# Mutations in a minibinder against primosomal replication protein N

The target was primosomal replication protein N from Betaproteobacteria.

Target sequence: MNRLELEASVVEMGSLRYTPAGIPAIECTLTHAGSVLEAGTPRQIEFNISAVALGEIVEGVMALGLGQPVRLSGFLARKHRNSRTLVFHITALQEIGRD

Starting binder sequence: GPLINVDDDMPDDEARRILRERFDEYYGPLGFSLEDAIAVRLELYRDLSDEEILRMVRENFYNPADDPEEFANFKEHFARFLIRLKRQQ

Predicted starting complex, target first:
């Protein structure tokens, strides 16, 4: 199982690209800030993560506004076969409201 | 990884081997081959000039590479190989 859910917003949106076989791709940088419980202790967690969307989900990702809160589902993979860099592959998204 | 070198006068089979190795590293995880990509791009670029093909490859390809210089090097050789194959048709 390789499935992650993350509440985040887009801080940087890349340009629409394509794989050489013609599948649309969009890269973005996500920012997360939230609180989690770890061993019974609340922790504040902040980070940026590189993300990519491929195929049908690209339209939805491109429609997000910078800073718009969203719940993303997807998986982690290496940027390429030999990379030490991980990228979050977005496969689904759900808009969430503001407080 | 290191820069690749695909000479314009290199035999097609050798050029394909060099390009395929790097292509599979970058895009193999996405489930398509160099040959799939060549077929798609030759059809899509059928009526484009050499300069337009170079621009399309440089500007429109998703970059899975860690190193921008290495990816630019791969794209240049991939585009020049497409141009060479197109001329053969």
């Amino acid at each position: 199982m390789n499935r992650l859910e993350l509440e985040a917003s887009v801080v940087e949106m890349g340009s629409l690209r394509y794989t050489p076989a013609g599948i649309p791709a969009i890269e973005c940088t996500l920012t997360h800030a939230g609180s989690v419980l770890e061993a019974g202790t609340p922790r504040q967690i902040e980070f940026n993560i590189s993300a990519v969307a491929l195929g049908e989900i690209v339209e939805g990702v491109m429609a997000l506004g910078l800073g718009q809160p969203v719940r993303l589902s997807g998986f982690l993979a290496r940027k390429h076969r030999n990379s030490r860099t991980l990228v979050f592959h977005i496969t689904a998204l759900q808009e969430i409201g503001r407080d | 990884g290191p820069l690749i070198n695909v000479d314009d006068d290199m035999p097609d089979d050798e050029a394909r081997r060099i390009l395929r190795e790097r292509f599979d590293e970058y895009y193999g995880p996405l489930g398509f081959s160099l040959e799939d990509a060549i077929a798609v791009r030759l059809e899509l670029y059928r009526d484009l000039s050499d300069e337009e093909i170079l621009r399309m490859v440089r500007e429109n390809f998703y970059n899975p590479a860690d190193d921008p210089e290495e990816f630019a090097n791969f794209k240049e050789h991939f585009a020049r190989f497409l141009i060479r194959l197109k001329r053969q048709q």

All structures and binding outcomes were predicted from models of the interface, and none was measured.

## Trial 1: p.Phe61Lys

Binder Phe61, a loop residue resting against target Pro20, was changed to lysine. Computed binding fell far below that of the parent, here the starting design. The variant could not be placed reliably, possibly because a charged chain replaced a nonpolar ring suited to proline.

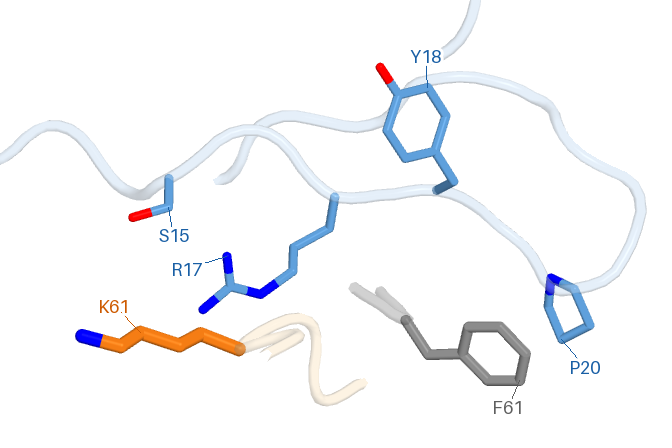
p.Phe61Lys overlaid on the parent's pose, with the old side chain gray, the new one orange and target residues, including Tyr18 and Pro20, blue. These views use one predicted model apiece and draw its polar contacts as dashes; the text follows the consensus of the predictions, so the two can differ.

## Trial 2: p.Tyr62Val

Valine replaced binder Tyr62, a loop residue that paired backbones with target Tyr18 and touched target Ala25, Glu27 and Val52. The calculation strongly disfavored the mutation. The binding geometry became uncertain, and valine, short and branched next to the backbone, may have reached this surface poorly.

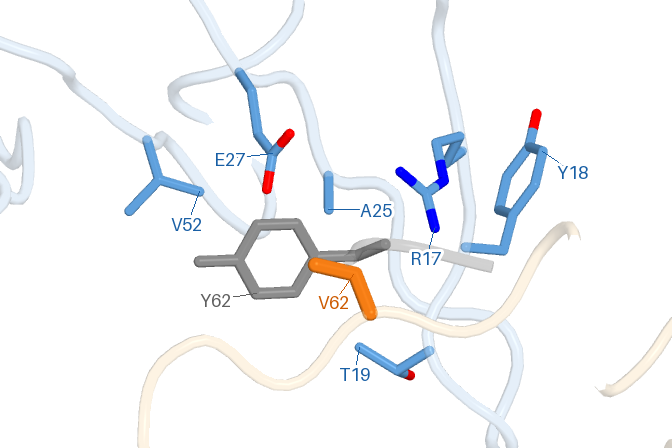
p.Tyr62Val with target Tyr18, Ala25, Glu27 and Val52.

## Trial 3: p.Leu3Phe

Binder Leu3, in a loop without lasting target contact, became phenylalanine. Predicted binding was essentially unchanged, and the parent was kept. The new ring did not engage the target either.

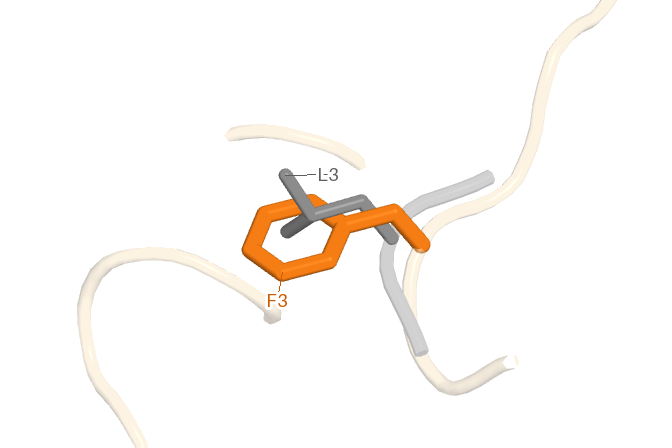
p.Leu3Phe, with no target residue close enough to draw.

## Trial 4: p.Asn60Met

Methionine replaced Asn60 in binder helix 3, whose backbone hydrogen-bonded to that of target Tyr18. The variant was predicted to bind far worse. No dependable arrangement emerged, and the original contact did not explain why, since methionine offers the same backbone groups.

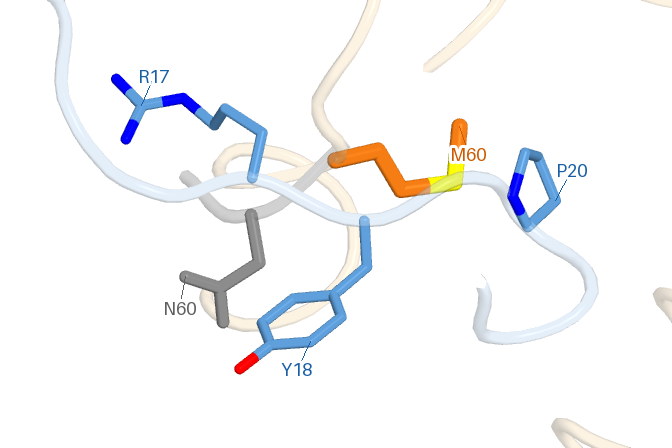
p.Asn60Met overlaid on the parent's pose, with target Arg17, Tyr18 and Pro20.

## Trial 5: p.Tyr62Phe

Binder Tyr62, lying against target Ala25, Glu27 and Val52, lost its hydroxyl by conversion to phenylalanine. Computed binding went down. The variant's placement was uncertain, and the contacts gave no clear reason, as tyrosine had hydrogen-bonded to the target only through its backbone.

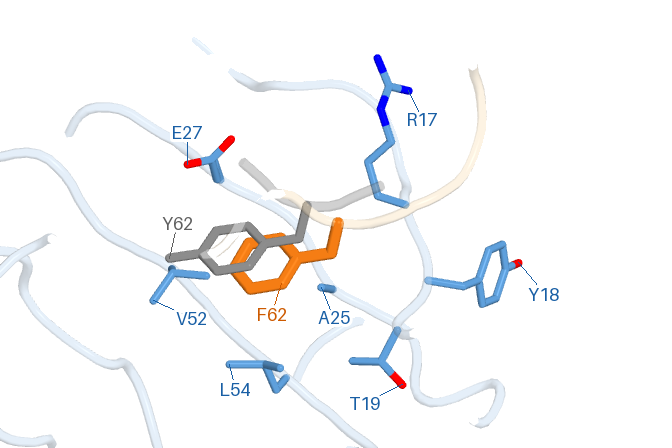
p.Tyr62Phe with target Tyr18, Ala25, Glu27 and Val52.

## Trial 6: p.Asp66Leu

Binder loop residue Asp66, hydrogen-bonded to target His80 and Ser83, became leucine. The mutation was heavily disfavored by the calculation. No reliable complex resulted, plausibly because leucine's side chain, although similar in shape, cannot accept hydrogen bonds.

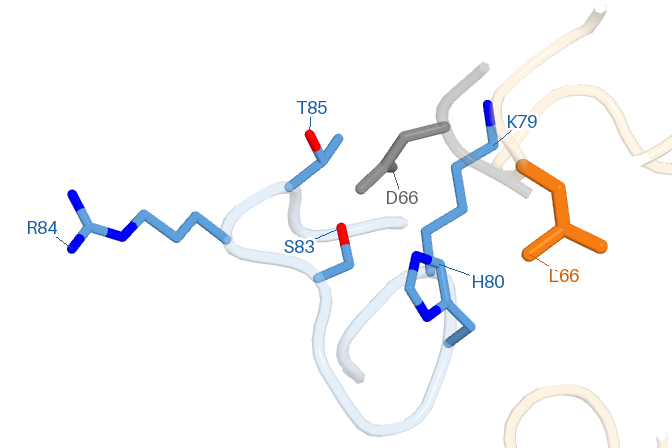
p.Asp66Leu overlaid on the parent's pose, with target His80 and Ser83.

## Trial 7: p.Glu25His

Histidine replaced Glu25 in binder helix 1, which lay against and hydrogen-bonded to target His80 and Asn82 and paired backbones with target Arg81. The variant was predicted to bind worse.

His25 kept only the packing against target His80. Binder Asp24 also lost its backbone hydrogen bond with target Arg81, and binder Asp66 its bond to target His80. The carboxylate probably helped hold this polar target loop against the binder.

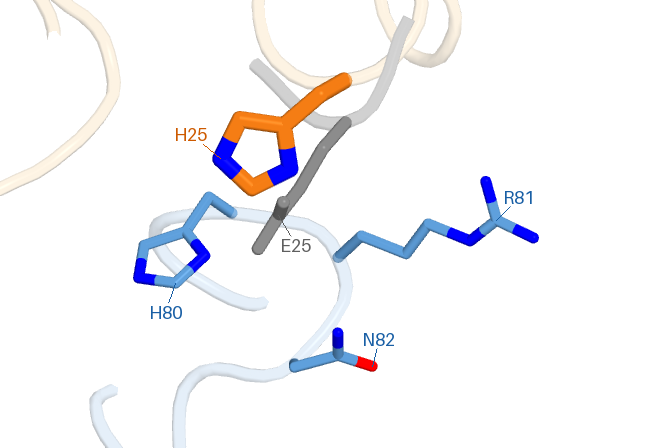
p.Glu25His with target His80, Arg81 and Asn82.

## Trial 8: p.Arg41Pro

Arg41 in binder helix 2, which hydrogen-bonded to the backbone of target Thr19 and Pro20 and leaned on the latter, became proline. Computed binding dropped sharply. The binder had no well-defined position on the target. Proline cannot donate those hydrogen bonds and may also have distorted the helix.

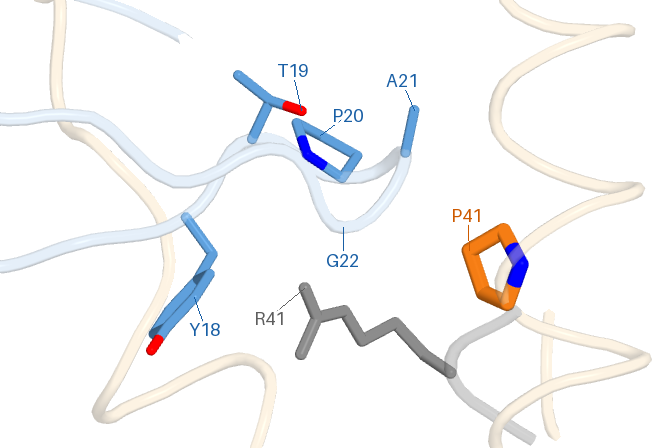
p.Arg41Pro with target Thr19, Pro20 and Ala21.

## Trial 9: p.Leu30Arg

Arginine replaced Leu30 in binder helix 1, which touched target Leu54. The calculation strongly disfavored the change. The binding mode was unresolved, perhaps because a long, charged side chain suited this hydrophobic contact poorly.

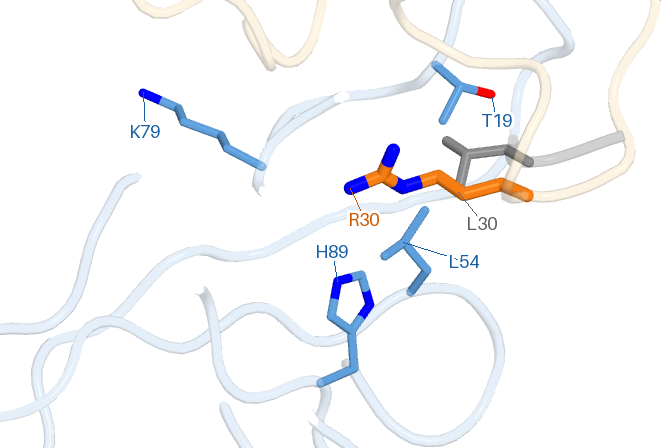
p.Leu30Arg with target Thr19, Leu54, Lys79 and His89.

## Trial 10: p.Asp66Tyr

Binder Asp66, the hydrogen-bond partner of target His80 and Ser83, was changed to tyrosine. Predicted binding was much worse. The model gave no trustworthy placement, suggesting that a hydroxyl on a bulky ring could not stand in for the compact carboxylate.

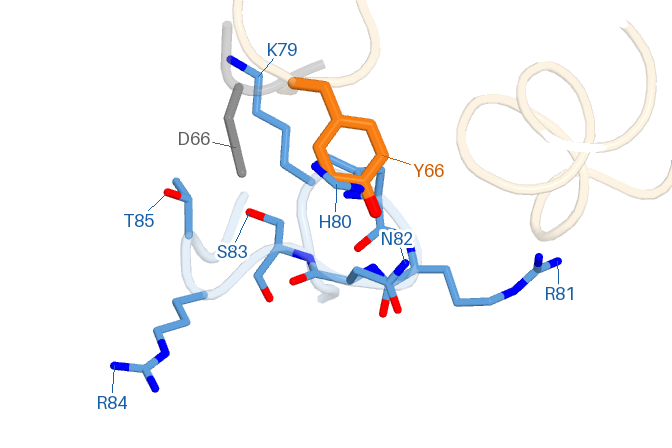
p.Asp66Tyr overlaid on the parent's pose, with target Lys79 through Thr85.

## Trial 11: p.Asp66Phe

Phenylalanine took the place of binder Asp66 beside target His80 and Ser83. Computed binding went down steeply, and the complex was again poorly defined. Together with leucine and tyrosine, this result pointed to a preference for a small, acidic hydrogen-bond acceptor next to the basic target loop.

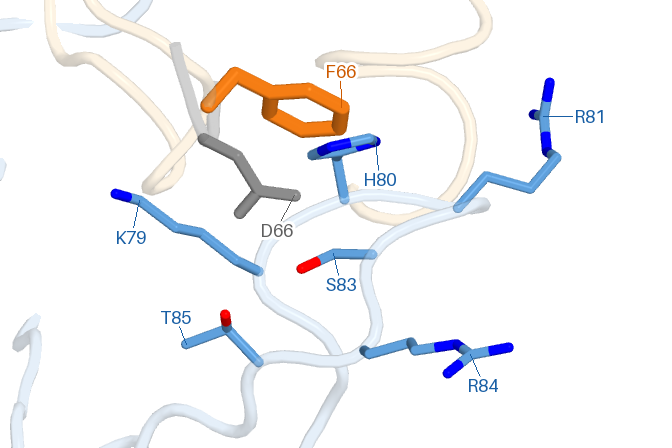
p.Asp66Phe overlaid on the parent's pose, with target Lys79, His80 and Ser83.

## Trial 12: p.Pro64Tyr

Binder loop residue Pro64, which only grazed target Lys79 and His80, became tyrosine. The variant was predicted to bind far worse. It could not be positioned with confidence. Such light contacts hardly explained the loss, but proline's rigidity may have shaped the binder loop.

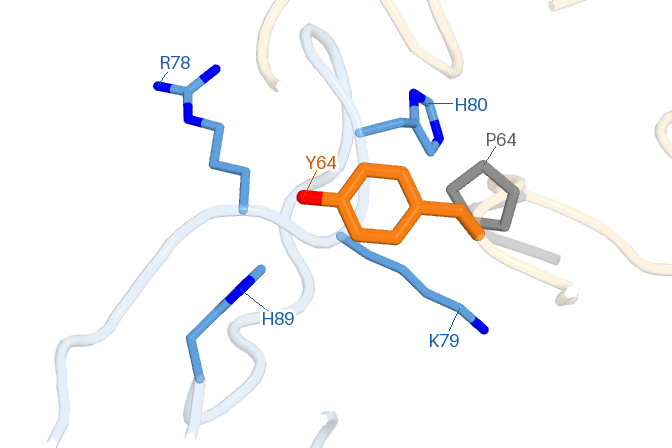
p.Pro64Tyr overlaid on the parent's pose, with target Lys79, His80 and His89.

## Trial 13: p.Phe32Glu

Glutamate replaced binder Phe32, a loop residue that covered target Thr19, Pro20 and Ala21. The calculation strongly favored the mutation, and the variant became the parent.

Glu32 hydrogen-bonded to target Thr19 and the backbone of target Ala21, while lying against target Ala21 and Ile23. Elsewhere, binder Tyr27 gained contact with target Thr19, and binder Tyr62 with target Leu54. Binder Asp24 and Glu25 lost their backbone hydrogen bonds with target Arg81, and Glu25 its packing against target His80. The gain probably arose because the carboxylate satisfied polar groups on the target that a phenyl ring could only cover.

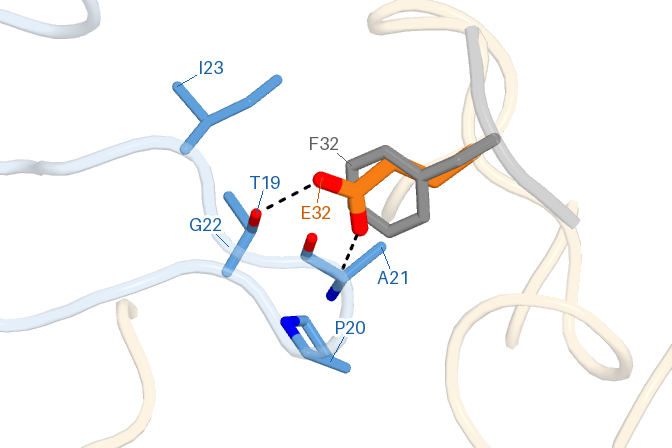
p.Phe32Glu with the previous binder overlaid on the new pose, showing target Thr19 through Ile23.

## Trial 14: p.Asp13Glu

Asp13 in binder helix 1, which had no persistent target contact, was lengthened to glutamate. Computed binding stayed about level, and the mutation was not carried forward. Glu13 kept the charge and likewise formed no stable contact.

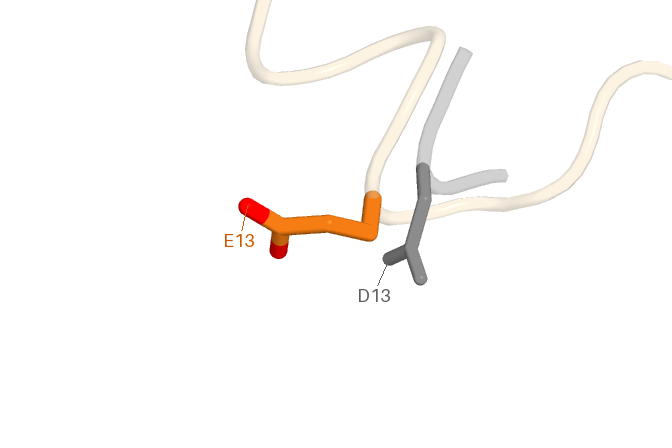
p.Asp13Glu, with no target residue near enough to show.

## Trial 15: p.Tyr62Leu

Leucine replaced binder Tyr62, which in this parent paired backbones with target Tyr18 and touched target Ala25, Val52 and Leu54. Computed binding went up, and the variant, which retained Glu32, became the parent.

Leu62 kept the backbone pairing and sat against target Ala25 and Glu27. Binder Asp24 and Glu25 regained their backbone bonds with target Arg81, and Glu25 its packing against target His80, while binder Tyr27 lost contact with target Thr19. Leucine may have offered more reach than valine with less bulk than a ring. However, valine and phenylalanine had been tried without Glu32, so the comparison was indirect.

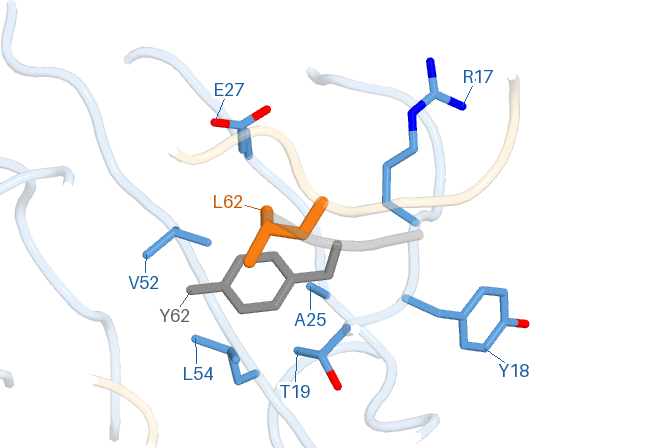
p.Tyr62Leu with target Tyr18, Ala25, Glu27, Val52 and Leu54.

## Trial 16: p.Pro64Tyr

Binder Pro64, still only brushing target Lys79 and His80, was changed to tyrosine in the updated parent. The mutation was strongly disfavored by the calculation. Tyr64 did rest against target Lys79, so the loss again suggested that proline mattered for loop shape more than for direct contact.

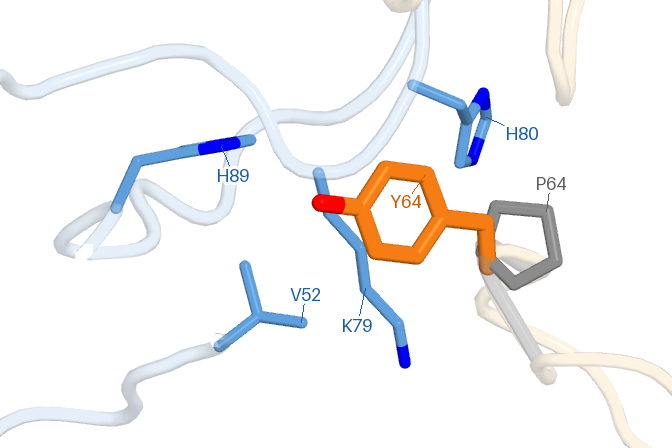
p.Pro64Tyr with target Val52, Lys79, His80 and His89.

## Trial 17: p.Phe61Tyr

Binder Phe61, set against target Pro20, gained a hydroxyl by conversion to tyrosine. The variant was predicted to bind worse, and the parent was kept. Tyr61 still touched target Pro20, so contacts alone did not explain the decline. As with lysine, added polarity may have been unwelcome here.

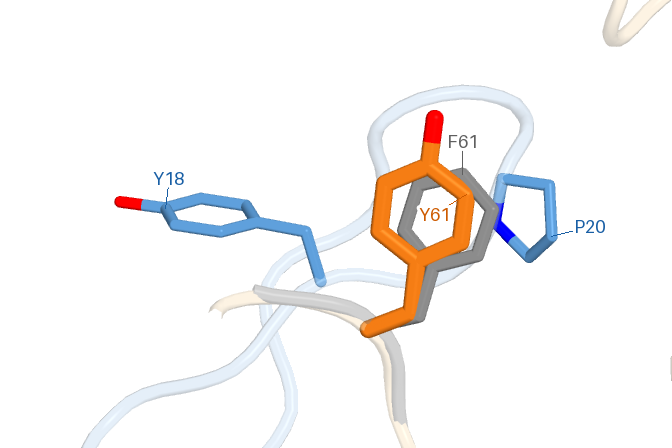
p.Phe61Tyr with target Tyr18 and Pro20.

## Final design: p.Phe32Glu+p.Tyr62Leu

The best design carried p.Phe32Glu+p.Tyr62Leu. It was predicted to bind far better than the starting design, and its interface was modeled with confidence.

Final binder sequence: GPLINVDDDMPDDEARRILRERFDEYYGPLGESLEDAIAVRLELYRDLSDEEILRMVRENFLNPADDPEEFANFKEHFARFLIRLKRQQ

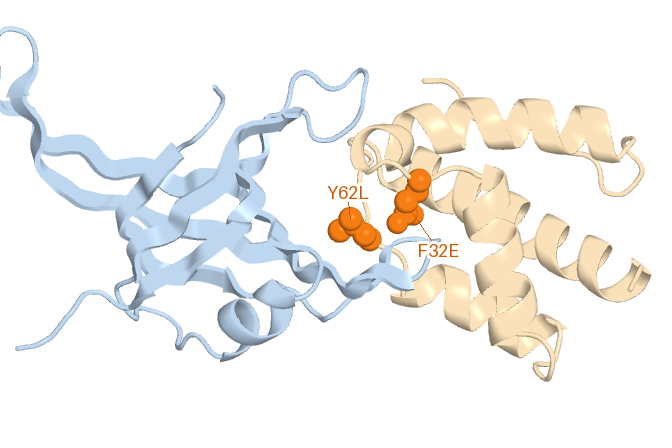
The final complex, with the target pale blue, the binder pale orange and the side chains changed by p.Phe32Glu+p.Tyr62Leu as orange spheres.

The predictions favored a binder that surrounded target Pro20 with nonpolar groups while hydrogen-bonding to the chain around it. Binder Phe23, Tyr27, Ala37 and Phe61 enclosed the proline, Glu32 supplied an acceptor for target Thr19 and Ala21, and Arg41 donated bonds to the target backbone. Binder Asn60 and Leu62 paired backbones with target Tyr18. Leucine was favored at binder position 62 when Glu32 was present, and over arginine at position 30, against target Leu54.

At the target loop from Lys79 to Ser83, the predictions favored acidic side chains at binder positions 25 and 66, with proline at 64. They disfavored hydrophobic or aromatic residues at 66, histidine at 25, added polarity at 61, methionine at 60, proline at 41 and, in the starting design, valine or phenylalanine at 62. The mutations tried outside the interface, at binder positions 3 and 13, made little computed difference.